Side-chain swaps in a minibinder for Csm2

Target, the CRISPR system Cms protein Csm2: MDTAWQEIGFYFESKTGEAGKDIEHRKMRIKKSLLLEDARKWAQDFIRAKPELKATQIRRFYHDVKALEAKIEASGFEKNLPLIKMLKSKVAYACPKYGSRKVPIVFKEFMDKCIDGIEEQKDFEAFTLVFEAVVGYFYGEGGRTT

Starting binder, 65 residues: DDDDEEEEALIRMVKAFRKALLEIAEEAKEEAGKDEDGESEKEWAEFMAELFRNFVKIFIYLFSQ

The binder lays two helices across a mostly helical site. Target A133, G136, Y137 and Y139 form its middle, with L35 and L36 on one side and Y62 on the other, among charged residues such as K32, R59 and E132. All structures and binding effects here are computed, not measured. Each trial is compared with the parent sequence, the best design so far.

Before I order A9I, does it hurt modelled binding?

Prediction: Yes, binding suffers badly. Isoleucine touches target L36 and E37 just as alanine does, while binder E50 loses its hydrogen bond to target Y62. The branched side chain may crowd the site, but the contacts do not clearly explain so large a loss.

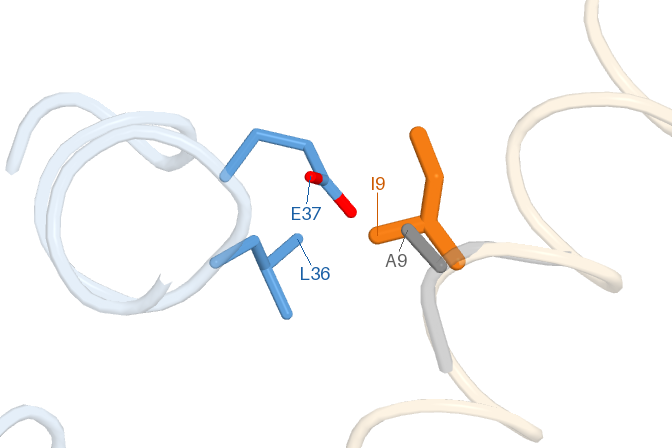
A9I beside target L36 and E37, with the old side chain gray, the new one orange and target residues blue. Only one of the repeated predictions is pictured each time, with dashes for its possible hydrogen bonds; a bond that most other predictions lack is treated as absent in the text.

Which way does predicted affinity move with M13N and Q65N?

Prediction: Sharply downward. In the parent sequence, M13 rests against target L36 and Y137, while Q65 hydrogen-bonds to target R29 and touches K32. The variant has no reliable placement, and this trial cannot separate the swaps.

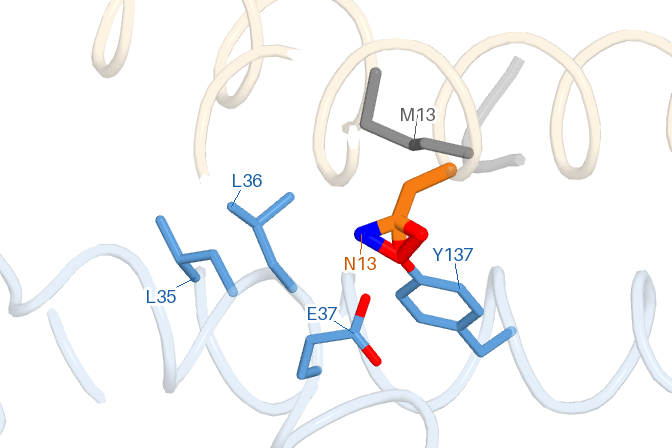
M13N with target L35, L36, E37 and Y137.

Can you assess whether F17V damages computed binding?

Prediction: It does, severely. The binder's phenylalanine covers target A133, G136 and Y137, and with valine no dependable complex emerges. Alanine and glycine leave room for a ring against the target helix, a space valine is probably too short to fill.

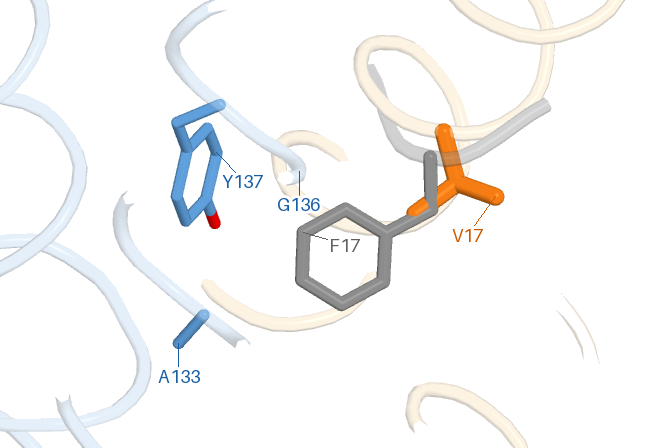
F17V facing target A133, G136 and Y137.

Would M13N alone hurt predicted binding?

Prediction: Yes, greatly, even with binder Q65 intact. The binding position again becomes uncertain. Methionine offers target L36 and Y137 a flexible, greasy chain, which short, polar asparagine seems unable to replace.

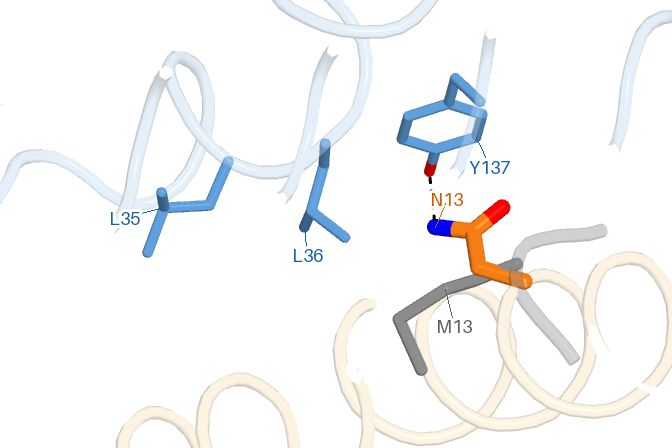
M13N near target L35, L36 and Y137.

Where does modelled affinity go with A9H and F47Y?

Prediction: Far downward. Binder A9 normally meets target L36 and E37, and binder F47 lies among target R59, Y62, H63 and Y139. Both swaps add bulk and polarity, but without a trustworthy structure or separate trials, neither can be singled out.

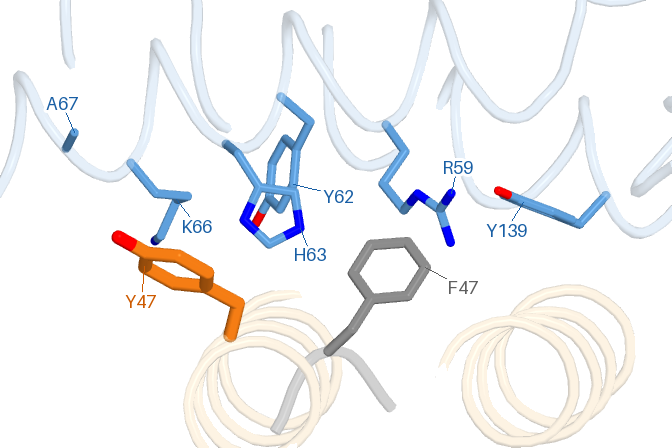
F47Y among target R59, Y62, H63 and Y139.

Does F17Y damage predicted binding?

Prediction: It does, heavily. Tyrosine keeps no lasting hold on target A133, G136 or Y137. Binder L51 also loses target Y62, and binder F55 loses target G136. The only addition is a hydroxyl, which suggests this patch lacks room or a hydrogen-bond partner for it.

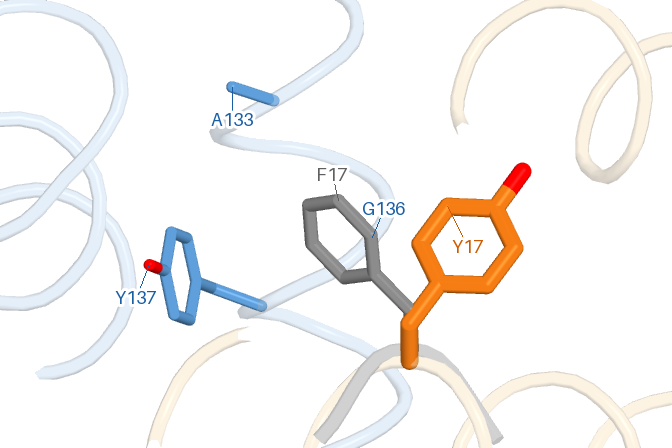
F17Y with target A133, G136 and Y137.

Before R12K and I58P go on the order sheet, do they hurt computed binding?

Prediction: Yes, by a wide margin. In the parent sequence, R12 forms a salt bridge with target E37 near R40, and I58 nestles against target L35, E132 and A133. The variant cannot be placed reliably. Proline may disrupt the second helix, though its effect is not isolated.

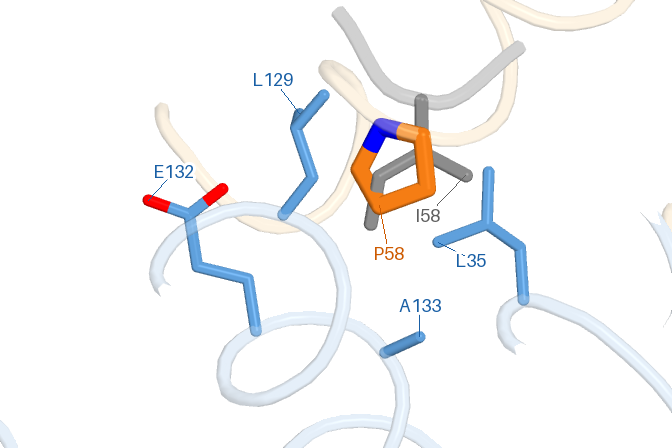
I58P beside target L35, L129, E132 and A133.

In which direction does I24Y move expected affinity?

Prediction: Steeply downward. Tyrosine touches target Y139 as isoleucine does, but binder E50 and L51 both lose target Y62. The larger ring may push the neighbouring binder helix out of position.

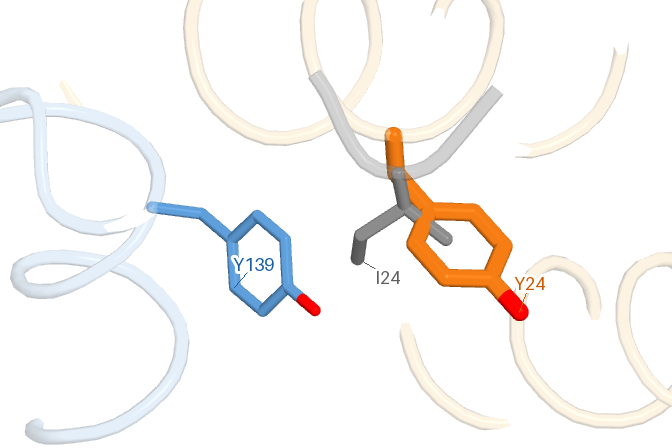
I24Y next to target Y139.

Are A20K and E23D together damaging to modelled binding?

Prediction: They are, very much so. Binder A20 fits against target G136 and Y139, while binder E23 holds target R144 through a salt bridge and a backbone hydrogen bond. No convincing arrangement emerges after the swaps. Lysine could be too large, aspartate too short, or both.

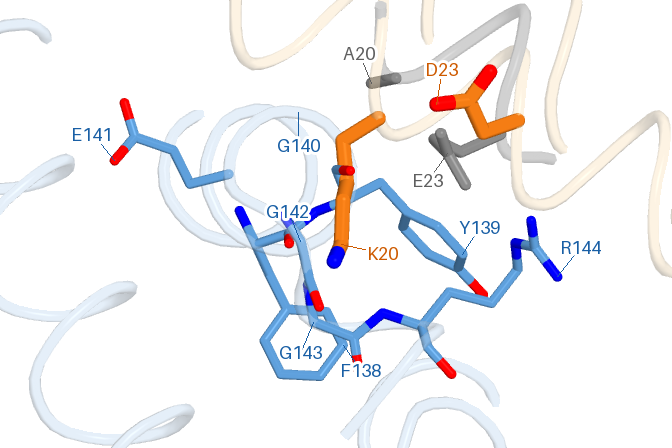
A20K and E23D overlaid on the parent sequence's pose, near target Y139, G140 and R144.

If I order N54R, does predicted binding suffer?

Prediction: No, it improves. Asparagine hydrogen-bonds to target Y62 and E132. Arginine instead forms salt bridges with target E69 and E132 and a hydrogen bond to T128. Its reach and positive charge appear to suit these acidic residues, despite the nearby positive target K66. Elsewhere, binder E27 trades its bonds to target R59 and Y139 for a salt bridge with R144. N54R joins the parent sequence.

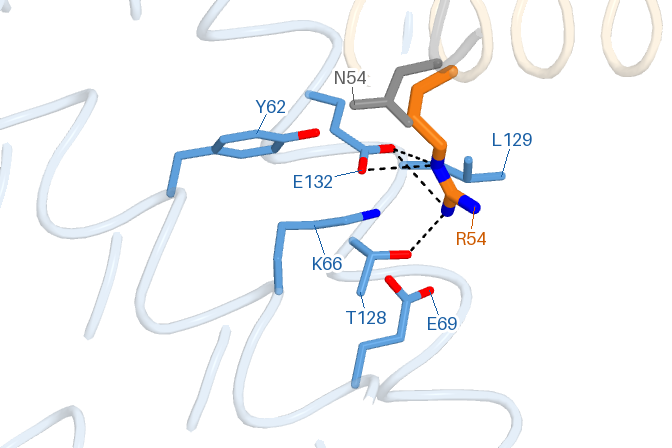
N54R among target Y62, K66, E69, T128 and E132.

Which way does computed affinity move with E23M and L62V?

Prediction: Upward. Methionine gives up glutamate's salt bridge with target R144 and only grazes Y139. Valine keeps leucine's nonpolar contacts with target L35 and L36 but drops K32. Binder E27 regains its hydrogen bond to target Y139, while binder E27 and E30 lose their salt bridges to target R144. These contacts do not readily explain the gain, and neither swap can take sole credit. Both join N54R in the parent sequence.

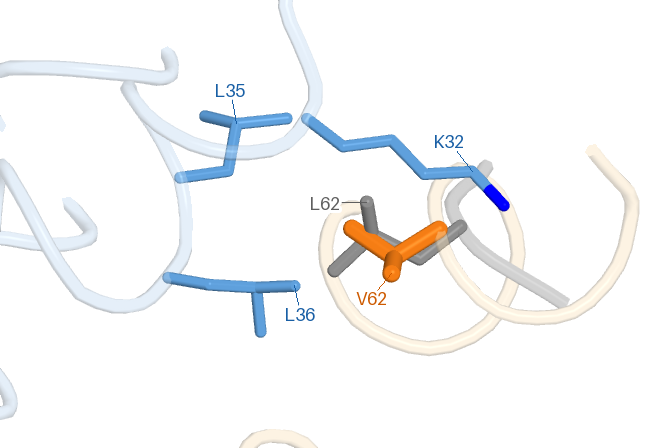
L62V beside target K32, L35 and L36.

Can you assess whether E27Y with I58P damages predicted binding?

Prediction: It does, drastically. In the parent sequence, E27 bonds to target R59 and Y139, and I58 now sits against target L129, E132 and A133. The variant's placement is unresolved. Tyrosine cannot form the salt bridge with target R59, and proline tends to break helices, so either could contribute.

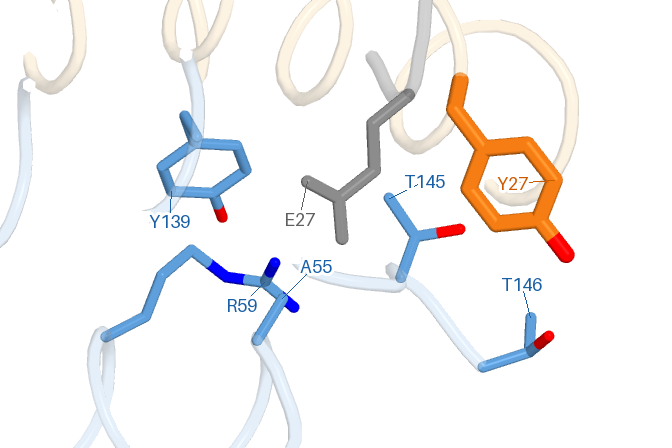
E27Y overlaid on the parent sequence's pose, near target A55, R59 and Y139.

Before I order E6A, does it hurt modelled binding?

Prediction: No, it is essentially neutral. Glutamate forms a salt bridge with target K32, whereas alanine makes no persistent contact, and binder Y61 picks up target R29. This peripheral charge pair seems to add little. The parent sequence keeps E6.

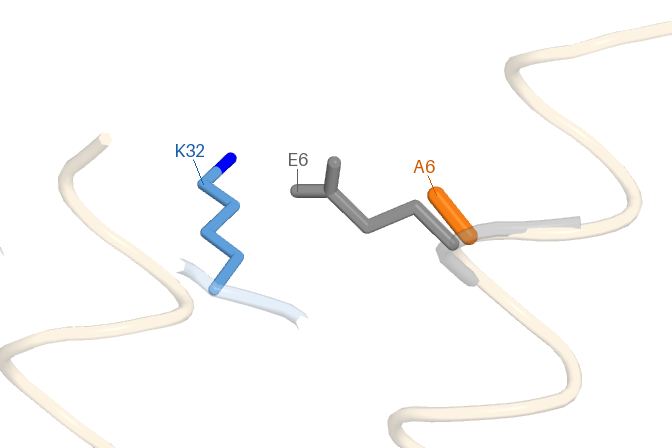
E6A opposite target K32.

Where does predicted affinity go with M13N in the current parent sequence?

Prediction: Far downward again. Methionine's contact with target L36 and Y137 gives way to an uncertain complex. The swaps adopted since the earlier attempt apparently cannot make up for a short, polar residue here.

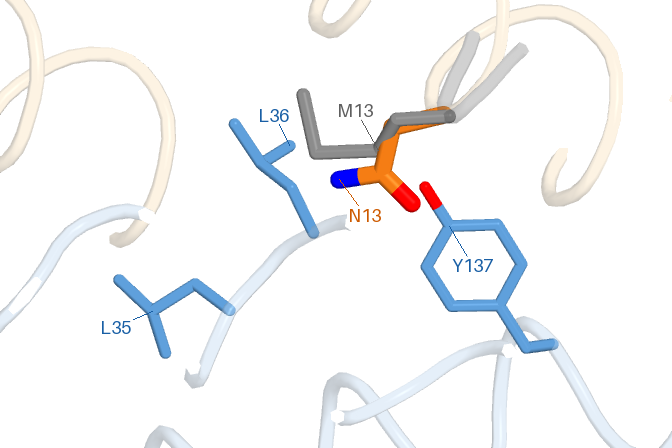
M13N alongside target L35, L36 and Y137.

Does combining M13N and F17V damage computed binding?

Prediction: It does, severely. The original side chains together cover target L36, A133, G136 and Y137, and without them the binder finds no clear position. This fits the large predicted loss from each swap alone.

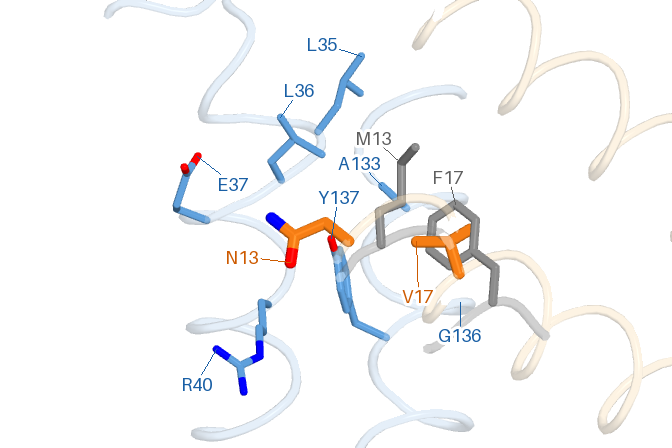
F17V and M13N with target L36, A133, G136 and Y137.

Would ordering A20I mean weaker predicted binding?

Prediction: Yes, much weaker. Alanine touches target G136 and Y139, but isoleucine keeps only G136. Binder F17 also loses target A133, G136 and Y137, and new contacts from binder L10, M23 and F47 do not compensate. The extra bulk probably wedges the first helix away from the target.

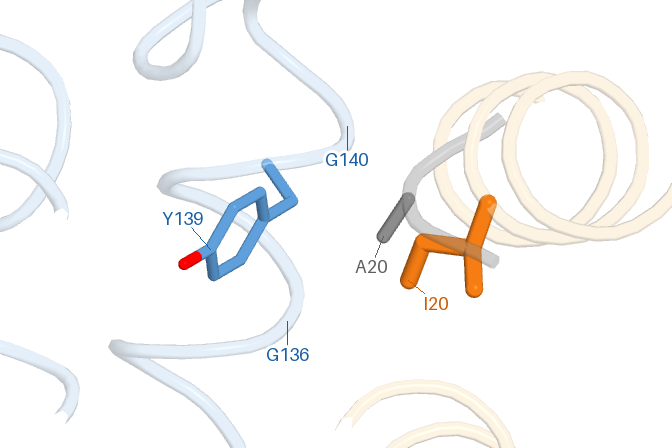
A20I facing target G136, Y139 and G140.

In which direction do F17V and L51V move modelled affinity?

Prediction: Sharply downward. Binder F17 normally covers the patch around target G136, and binder L51 meets target Y62 and V135. Shortening both leaves no credible bound structure. F17V is heavily penalized alone in an earlier parent sequence, so the effect of L51V remains unknown.

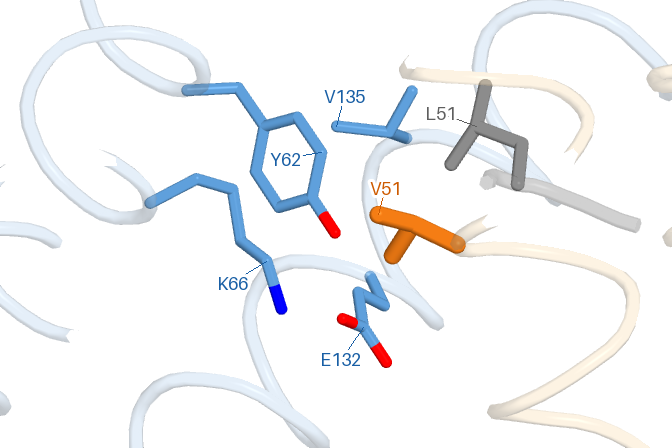
L51V near target Y62 and V135.

Do M13N and A20I together damage expected binding?

Prediction: They do, greatly. In the parent sequence, M13 meets target L36 and Y137, and A20 meets target G136 and Y139. The variant's contacts cannot be assigned with confidence. Each swap is costly alone, and the pair plausibly combines lost nonpolar contact with crowding.

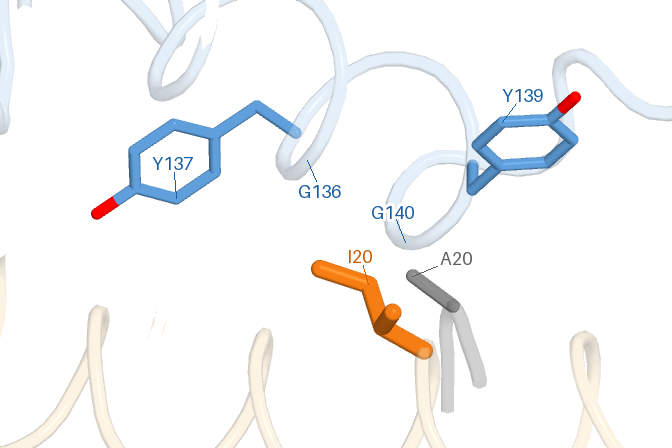
A20I with target G136, Y137, Y139 and G140.

The best design overall carries E23M, N54R and L62V. It is predicted to bind far better than the start, with a confidently modelled interface.

Final binder: DDDDEEEEALIRMVKAFRKALLMIAEEAKEEAGKDEDGESEKEWAEFMAELFRRFVKIFIYVFSQ

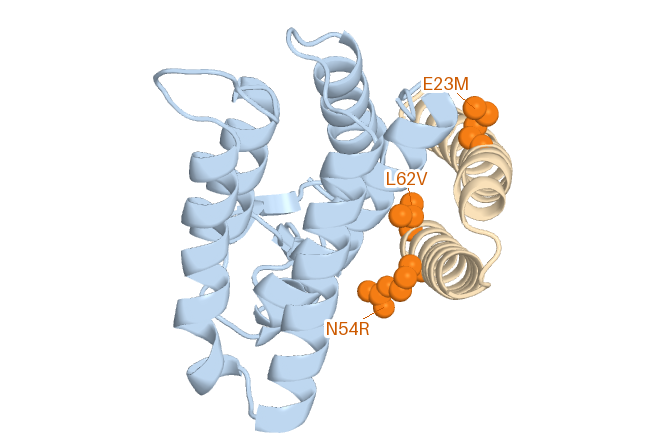
The final complex, with the target pale blue, the binder pale orange and the E23M, N54R and L62V side chains as orange spheres.

What does Csm2 want from a binder?

The predictions favor a closely fitted nonpolar centre on the binder's first helix: methionine at 13 against target L36 and Y137, phenylalanine at 17 over target A133, G136 and Y137, and a small alanine at 20 beside target G136 and Y139. On the second helix, they favor a long, positive arginine at 54 reaching target E132 and T128. Methionine at 23 and valine at 62 are favored as a pair. Binder F47, L51 and I58 add hydrophobic contact, though none is tested alone, while the salt bridge from binder E6 appears dispensable.

The predictions argue against short, polar asparagine at binder position 13, against shrinking the ring at 17 or adding a hydroxyl to it, and against extra bulk at 9, 20 or 24. Proline at 58 also looks best avoided, although that evidence comes only from paired swaps.